Fitting a nanobody to a Bacillaceae cytoplasmic protein

The surface covered by this nanobody, on a cytoplasmic protein from Bacillaceae, combines a helical face with a group of strands and their adjoining loops. The helix displays leucines among polar and charged side chains, while the strands carry hydrophobic residues alongside several aspartates and a glutamate.

Target sequence: MRFPKDEDGQTLELLYKNGVDFNKKHQLDFFIVLENEKDAFELGRELEERNFMFTIEEDPETKEWVCCVTKEMYLDYDEIVSFQKELNKLSKPFNGYCDGWGTLVE

Starting nanobody: QLQLVESGGGLVQAGGSMRLSCAASGTSSITYAGWHRQAPGKQRELVARIFGDVAYYDDSVKGRFTISRDNTKNTVYLQMNSLKVEDTAVYYCAADKRVWASTSESRYAYWGQGTQVTVSS

The two are predicted to dock like this:
């Protein structure tokens, strides 16, 4: 399997080389960074209206507000990039941006 | 909980070598870990990361630095060779149960306190 050389592709290659099963769906966590609590809460209303699974927390180190959107999906580059673009579009009115994604590895 | 403690930093001449250690204690073992560094006046940047036996390196250190794990000691190492003055920084160990594709280094759940590496000309 061949992956692009950007951050998303390198991370998918890391998962692939460690034997993670790409033929099943995984719980992926997408992080949206917001400047303050008000913006995070307003984004939360939009996400709730669309039935997204999410949490909102203040990062104790950076003091940024983080909205974590969780989605069960395949480890597919195009699907991951597309969903990050969707989240960026939803976040932009609230001065937010999608800053990356991760998945549990146990 | 996972607690991380870095050691091995200090002063070294350019061209020299140094090995950093990141010992983990607590109830969890290290599965996904990385080394980051922050030079004065700069943002913290990824140096290397490891998941299982697979490692990735920032281009600025590729071929000079090696990240490794010792599961019996629950410890992650960073072997730094051919050191340059620009490698001078505080080096931080980080770990998480989650593998990350992120432009932000702050997404790791656990961070050590940092260890200073100073490379003199």
């Amino acid at each position: 399997m061949r992956f692009p050389k950007d951050e998303d592709g390198q991370t998918l290659e890391l998962l692939y080389k460690n034997g993670v099963d790409f033929n099943k769906k995984h719980q992926l966590d997408f992080f949206i960074v917001l400047e303050n609590e008000k913006d995070a809460f307003e984004l939360g209303r939009e996400l709730e209206e669309r039935n997204f699974m999410f949490t909102i927390e203040e990062d104790p180190e950076t003091k940024e507000w983080v909205c974590c959107v969780t989605k069960e999906m395949y480890l597919d580059y195009d699907e991951i990039v597309s969903f990050q673009k969707e989240l960026n579009k939803l976040s932009k009115p609230f001065n937010g941006y999608c800053d990356g994604w991760g998945t549990l590895v146990e | 909980q996972l607690q991380l403690v870095e050691s091995g930093g200090g002063l070294v001449q350019a061209g020299g070598s140094m090995r950093l250690s990141c010992a983990a204690s607590g109830t969890s073992s290290i599965t996904y870990a990385g080394w980051h560094r922050q030079a004065p006046g700069k943002q913290r940047e990824l140096v290397a990361r490891i998941f299982g036996d697979v490692a990735y390196y920032d281009d600025s250190v590729k071929g000079r630095f090696t990240i490794s794990r010792d599961n019996t000691k629950n410890t992650v190492y960073l072997q730094m060779n051919s050191l340059k003055v620009e490698d001078t920084a505080v080096y931080y160990c980080a770990a998480d149960k989650r593998v990350w594709a992120s432009t932000s280094e702050s997404r790791y759940a656990y961070w050590g306190q940092g260890t200073q590496v100073t490379v003199s000309s």

All structures and binding changes described here are computed predictions, not measurements.

In the starting model, the binder's second complementarity-determining loop, CDR2, lies along the target helix from Glu7 to Asn18. Its CDR3 reaches from that helix across the strands and pairs with the target backbone at Trp101, Thr103 and Val105. Each design is made from the working design, the best so far, and its substitutions are carried forward only if they improve on it.

The first design tests T31I in CDR1, and it is predicted to bind about as tightly as the starting nanobody. Threonine and isoleucine both merely graze target Val105, so the added hydrophobicity seems to find little use.

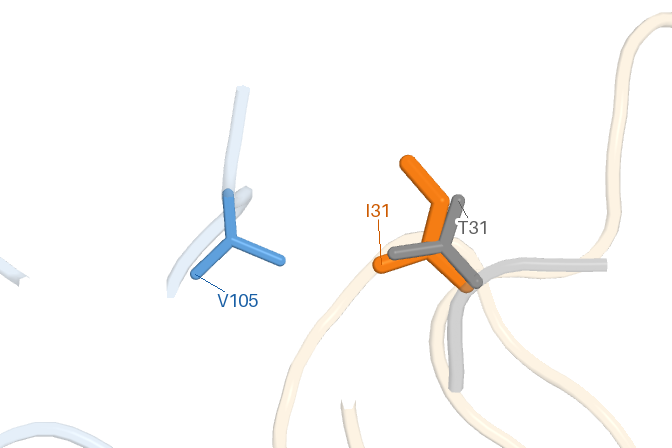
T31I beside target Val105, with the old side chain in gray, the new one in orange and the target in blue. In every panel, a dashed line is a polar contact in that particular model; the text goes by what most predictions agree on, which may be fewer bonds.

Next to the working design, the S102N variant is expected to bind about equally well. In CDR3, serine hydrogen-bonds to the backbone of target Asp99, whereas asparagine bonds to target Glu7, Asp8 and Gln84. These new partners may offset losses elsewhere, including the salt bridge from binder Arg49 to target Glu7.

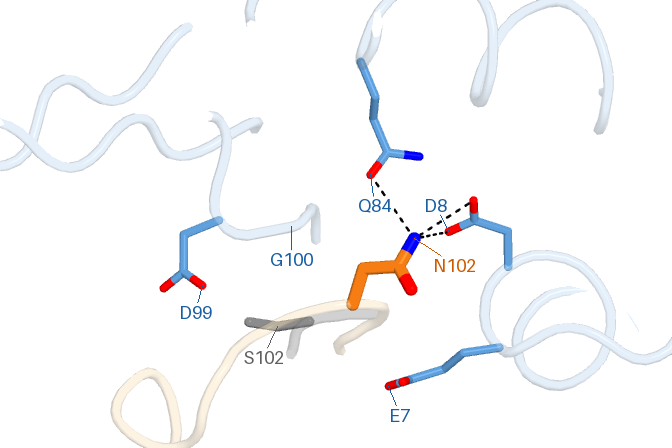
S102N with target Glu7, Asp8, Gln84 and Asp99.

With T31M and G52T in place, predicted binding is weaker than in the working design. Binder Thr52 in CDR2 gains a hydrogen bond to target Asn18, but Met31 finds no stable partner, and the binder loses its Arg49 salt bridge and a backbone bond to target Val105. Either substitution could be responsible.

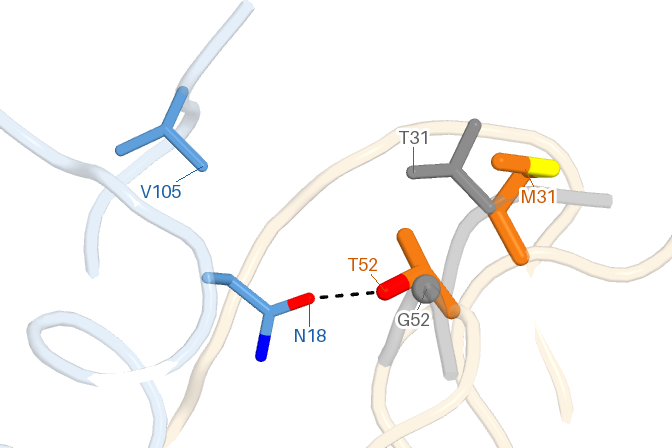
G52T and T31M with target Asn18 and Val105.

Combining V54G with T103S gives a looser predicted binder than the working design. Binder Val54 in CDR2 rests against target Leu14, Lys17 and Asn18, and glycine gives up most of that contact. Binder Ser103 in CDR3 gains a hydrogen bond to target Asp99. Lost packing is a plausible cause, although the pair does not isolate it.

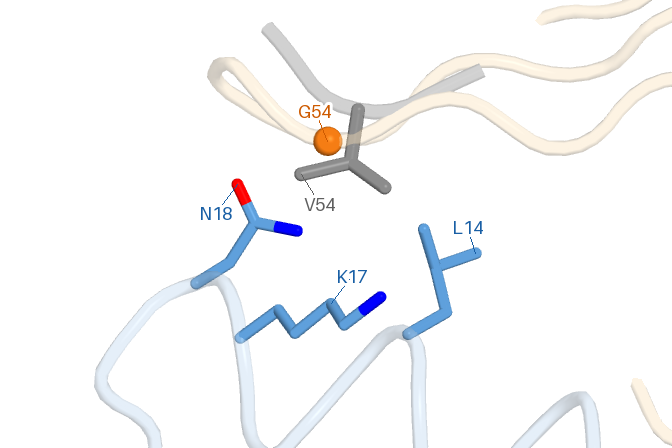
V54G with target Leu14, Lys17 and Asn18.

Compared with the working design, the variant carrying A101V and S102H is predicted to bind far worse. Binder Ala101 had nestled against target Glu7, Thr11 and Trp101, with its neighbor Ser102 bonded to target Asp99. Larger side chains might crowd this stretch of CDR3, but the variant cannot be placed reliably, so its contacts offer no explanation.

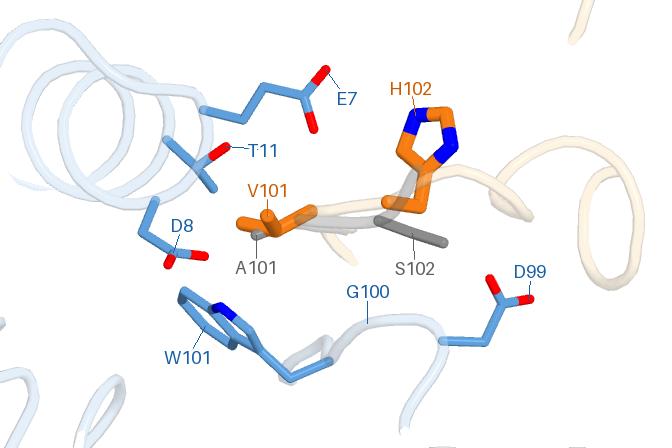
A101V and S102H with target Glu7, Thr11, Asp99 and Trp101.

With D53T and R98F, the modelled nanobody engages the target less well than the working design does. Binder position 53 in CDR2 only brushes target Asn18 in either form. In CDR3, Phe98 still lies against target Thr103 and Leu104 but cannot reproduce arginine's salt bridge to target Asp29. Bonds to target Glu7 and Thr11 also disappear, so the cost cannot be assigned to one contact.

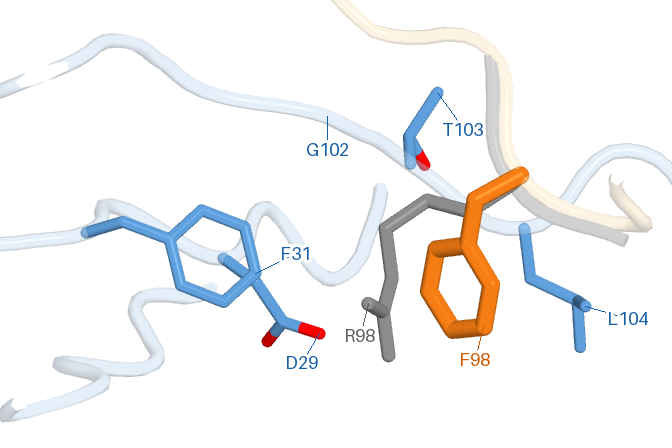
R98F with target Asp29, Thr103 and Leu104.

The next design pairs Y56E with S104T, and its computed binding roughly matches the working design's. Binder Tyr56 in CDR2 covers target Gln10, Glu13 and Leu14, while glutamate retains only Gln10. A new hydrogen bond from Thr104 in CDR3 to target Asp99 may compensate. The starting nanobody remains the working design.

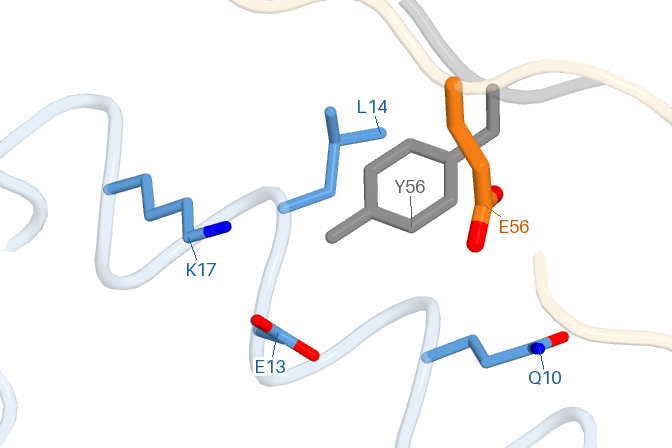
Y56E with target Gln10, Glu13 and Leu14.

Against the working design, the variant with W100Q and R107H is predicted to bind better. In CDR3, Gln100 keeps tryptophan's contacts with target Thr11, Phe31 and Gly102, though not Trp101. Binder His107 gives up arginine's salt bridges to target Asp59, Glu64 and Asp99, stays against Phe31, adds Val66 and hydrogen-bonds to Asp99. Close fit may matter more here than charge pairing, though neither substitution is tested alone. Both are carried forward.

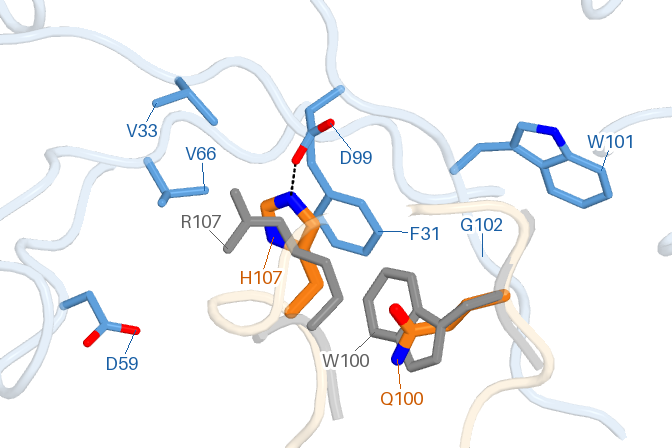
W100Q and R107H with target Phe31, Asp59, Val66, Asp99 and Trp101.

With Y56L and A101N added, predicted binding improves on the new working design. Binder Leu56 loses tyrosine's hydrogen bond to target Glu13 but lies across Gln10, Glu13 and the hydrophobic Leu14. Binder Asn101 preserves alanine's backbone pairing with target Trp101 and adds hydrogen bonds to target Asp8, Thr11 and the Trp101 backbone. An amide can both donate and accept such bonds, which appears to suit this polar site. Both substitutions are kept.

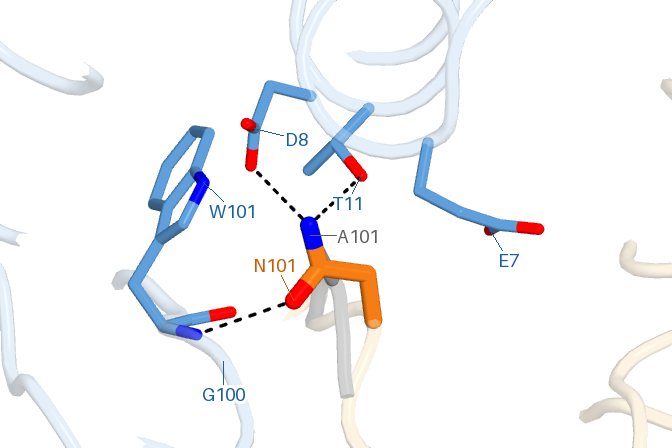
A101N with target Asp8, Thr11 and Trp101.

Testing G52N with R98S yields a binder expected to be about as tight as the working design. Binder Asn52 gains a hydrogen bond to target Asn18, while Ser98 loses the salt bridge to target Asp29 and contact with Phe31 and Leu104. Either the changes balance, or the arginine contributes less than its contacts suggest.

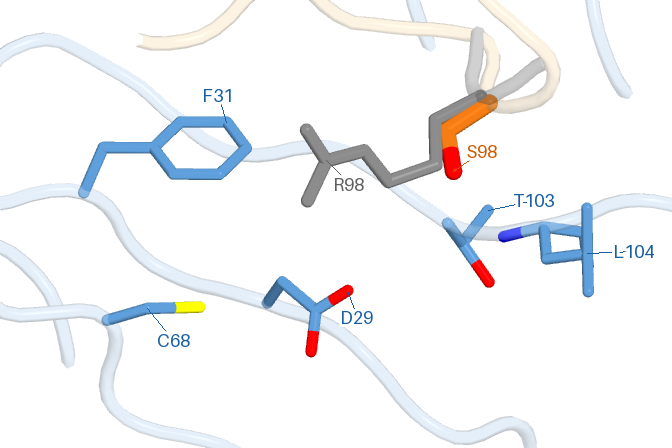
R98S with target Asp29, Phe31, Thr103 and Leu104.

Beside the working design, the T103R variant binds about equally well in the prediction. Binder Thr103 only skims target Asp99, whereas arginine bonds to it through the backbone and forms a salt bridge with target Glu7. Binder Lys62 also comes near the like-charged target Lys5, which may cancel some of the benefit. Threonine stays.

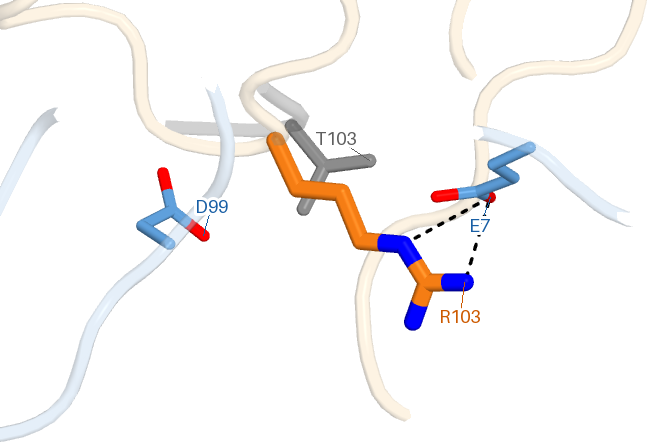
T103R with target Glu7 and Asp99.

With the reversion N101A, the target is predicted to be held less well than by the working design. Alanine keeps the backbone pairing with target Trp101 but cannot make the amide's bonds to target Asp8 and Thr11. Neighboring binder residues gain hydrogen bonds, apparently without making up the loss. This single substitution isolates the value of Asn101, which is retained.

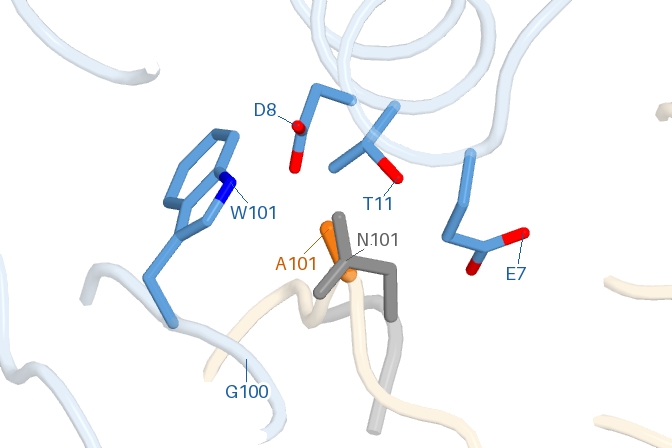
N101A with target Glu7, Asp8, Thr11 and Trp101.

The substitution evaluated next is H107I, and it gives a tighter predicted binder than the working design. Isoleucine touches the same target residues as histidine, Phe31, Val66 and Asp99, without the hydrogen bond. A branched hydrocarbon probably suits the phenylalanine and valine better, while binder Ser102 and Thr103 pick up hydrogen bonds to target Asp99. Ile107 joins the working design.

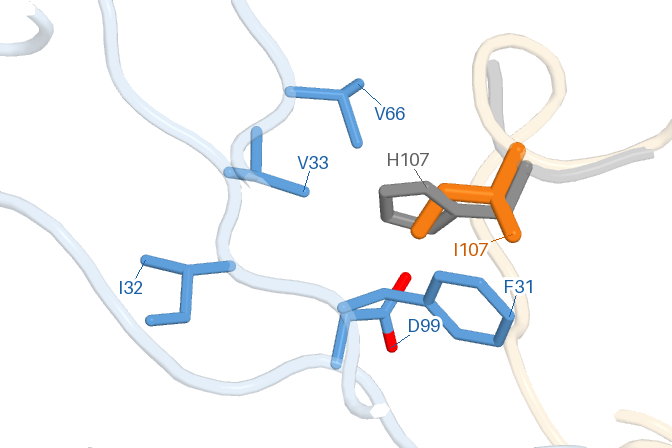
H107I with target Phe31, Val33, Val66 and Asp99.

Relative to this working design, the V99I variant is predicted to bind far worse. Binder Val99 in CDR3 sits against target Leu14, Leu15 and Val105 and pairs with the backbone of target Thr103. Isoleucine keeps these contacts and reaches target Asn18, but the nanobody shifts, and its Arg49 loses both Glu7 and Thr11 on the target. The extra carbon seems to act as a wedge in a space that valine already fills.

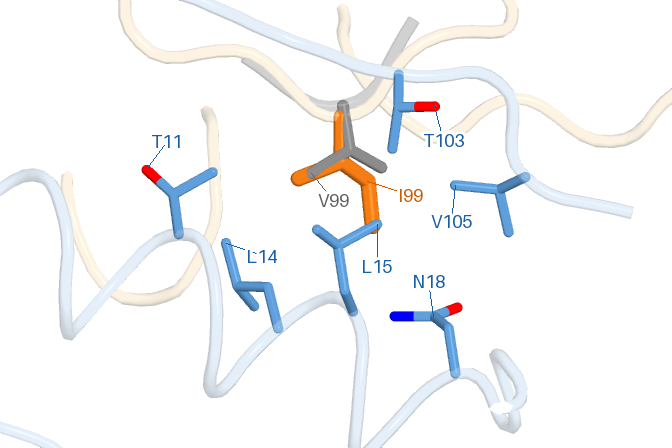
V99I with target Leu14, Leu15, Asn18 and Val105.

With L56N and N101V in place, computed binding falls far below that of the working design. Binder Asn56 scarcely reaches the helix that leucine covered, and Val101 cannot hydrogen-bond to target Asp8 or Thr11 through its side chain. The earlier reversion suggests that losing Asn101 explains part of the drop, but the share due to position 56 is unknown.

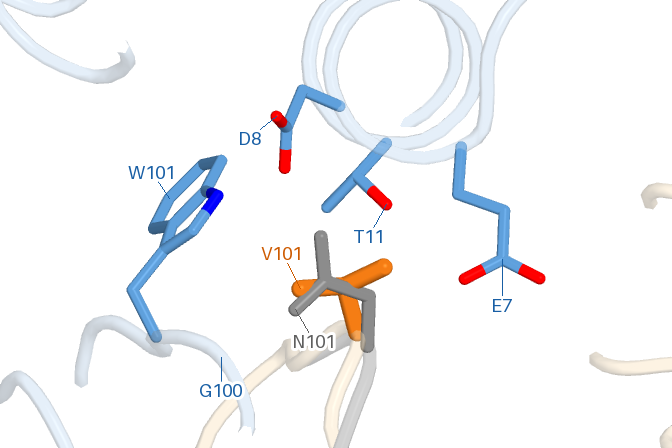
N101V with target Glu7, Asp8, Thr11 and Trp101.

Evaluated alone, S102H gives a far looser predicted binder than the working design. Serine hydrogen-bonds to both the backbone and side chain of target Asp99. Histidine leans against target Phe31, Asp99 and Gly100 without those bonds, and binder Gln100 loses contact with Phe31. Since asparagine was tolerated in the starting nanobody, the ring's bulk and the missing hydrogen bonds are likely causes.

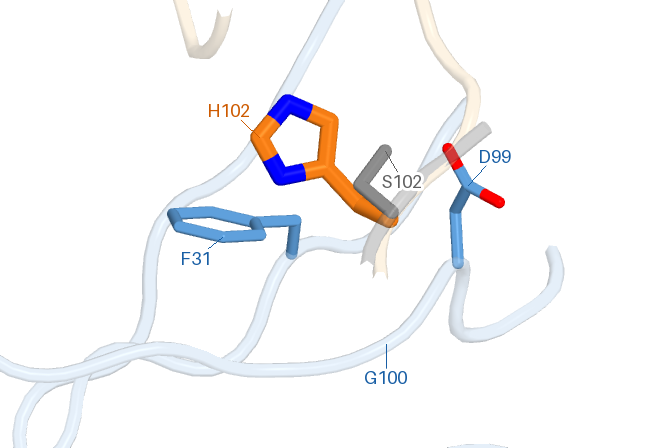
S102H with target Phe31, Asp99 and Gly100.

Next to the working design, the S106T variant is expected to bind far worse. Binder Ser106 in CDR3 hydrogen-bonds to target Asp59, Thr62 and Glu64. Threonine adds contact with target Val66 but loses the Asp59 bond, and binder Gln100 again leaves target Phe31. The added methyl may disturb a close-fitting polar network, although these modest changes do not fully explain so large a drop.

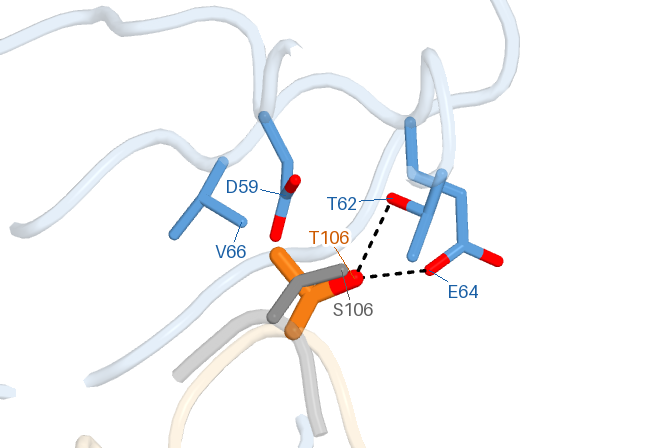
S106T with target Asp59, Thr62, Glu64 and Val66.

With Y32I and T103Y, modelled binding is far poorer than in the working design. Binder Tyr32 in CDR1 rests on target Leu14, a contact that isoleucine does not sustain. Binder Tyr103 trades threonine's side-chain bond to target Asp99 for one to Glu7, which loses its salt bridge with binder Arg49. Either substitution, or both, could account for the decline.

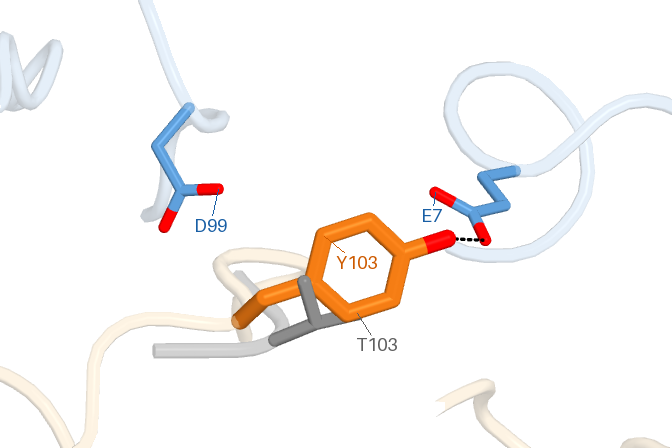
T103Y with target Glu7 and Asp99.

The best design overall is the one obtained with H107I. It differs from the starting nanobody by Y56L, W100Q, A101N and R107I, and is predicted to bind far better, with a confidently modelled interface.

Final sequence: QLQLVESGGGLVQAGGSMRLSCAASGTSSITYAGWHRQAPGKQRELVARIFGDVALYDDSVKGRFTISRDNTKNTVYLQMNSLKVEDTAVYYCAADKRVQNSTSESIYAYWGQGTQVTVSS

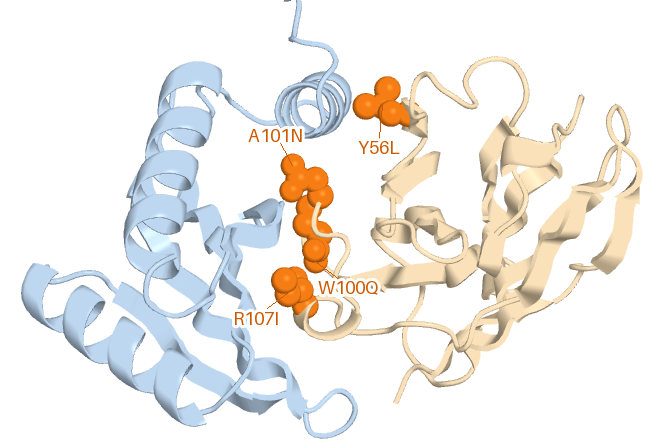
The final complex, with the target in pale blue, the binder in pale orange and the side chains that differ from the start as orange spheres.

Against this target, the predictions favor a closely fitted CDR3. The clearest preferences are for asparagine at binder position 101, bonding to target Asp8, Thr11 and Trp101, and a hydrophobic isoleucine at 107, against target Phe31 and Val66. They also favor valine at binder position 99 and small hydrogen-bonding side chains at 102 and 106, where serines meet the target's acidic residues. Along the helix, the preferred binder covers target Leu14 with Tyr32, Phe51, Val54 and Leu56, and reaches target Glu7 and Thr11 with Arg49. The separate contributions of these binder residues, like that of Gln100, remain untested.

The predictions disfavor extra bulk in the form of isoleucine at binder position 99, histidine at 102 or threonine at 106, as well as replacing the amide at 101 with a nonpolar group. Acidic as this surface is, an added salt bridge brings no clear predicted gain, and others can be given up. The favored side chains match the size and polarity of each site while leaving neighboring contacts in place.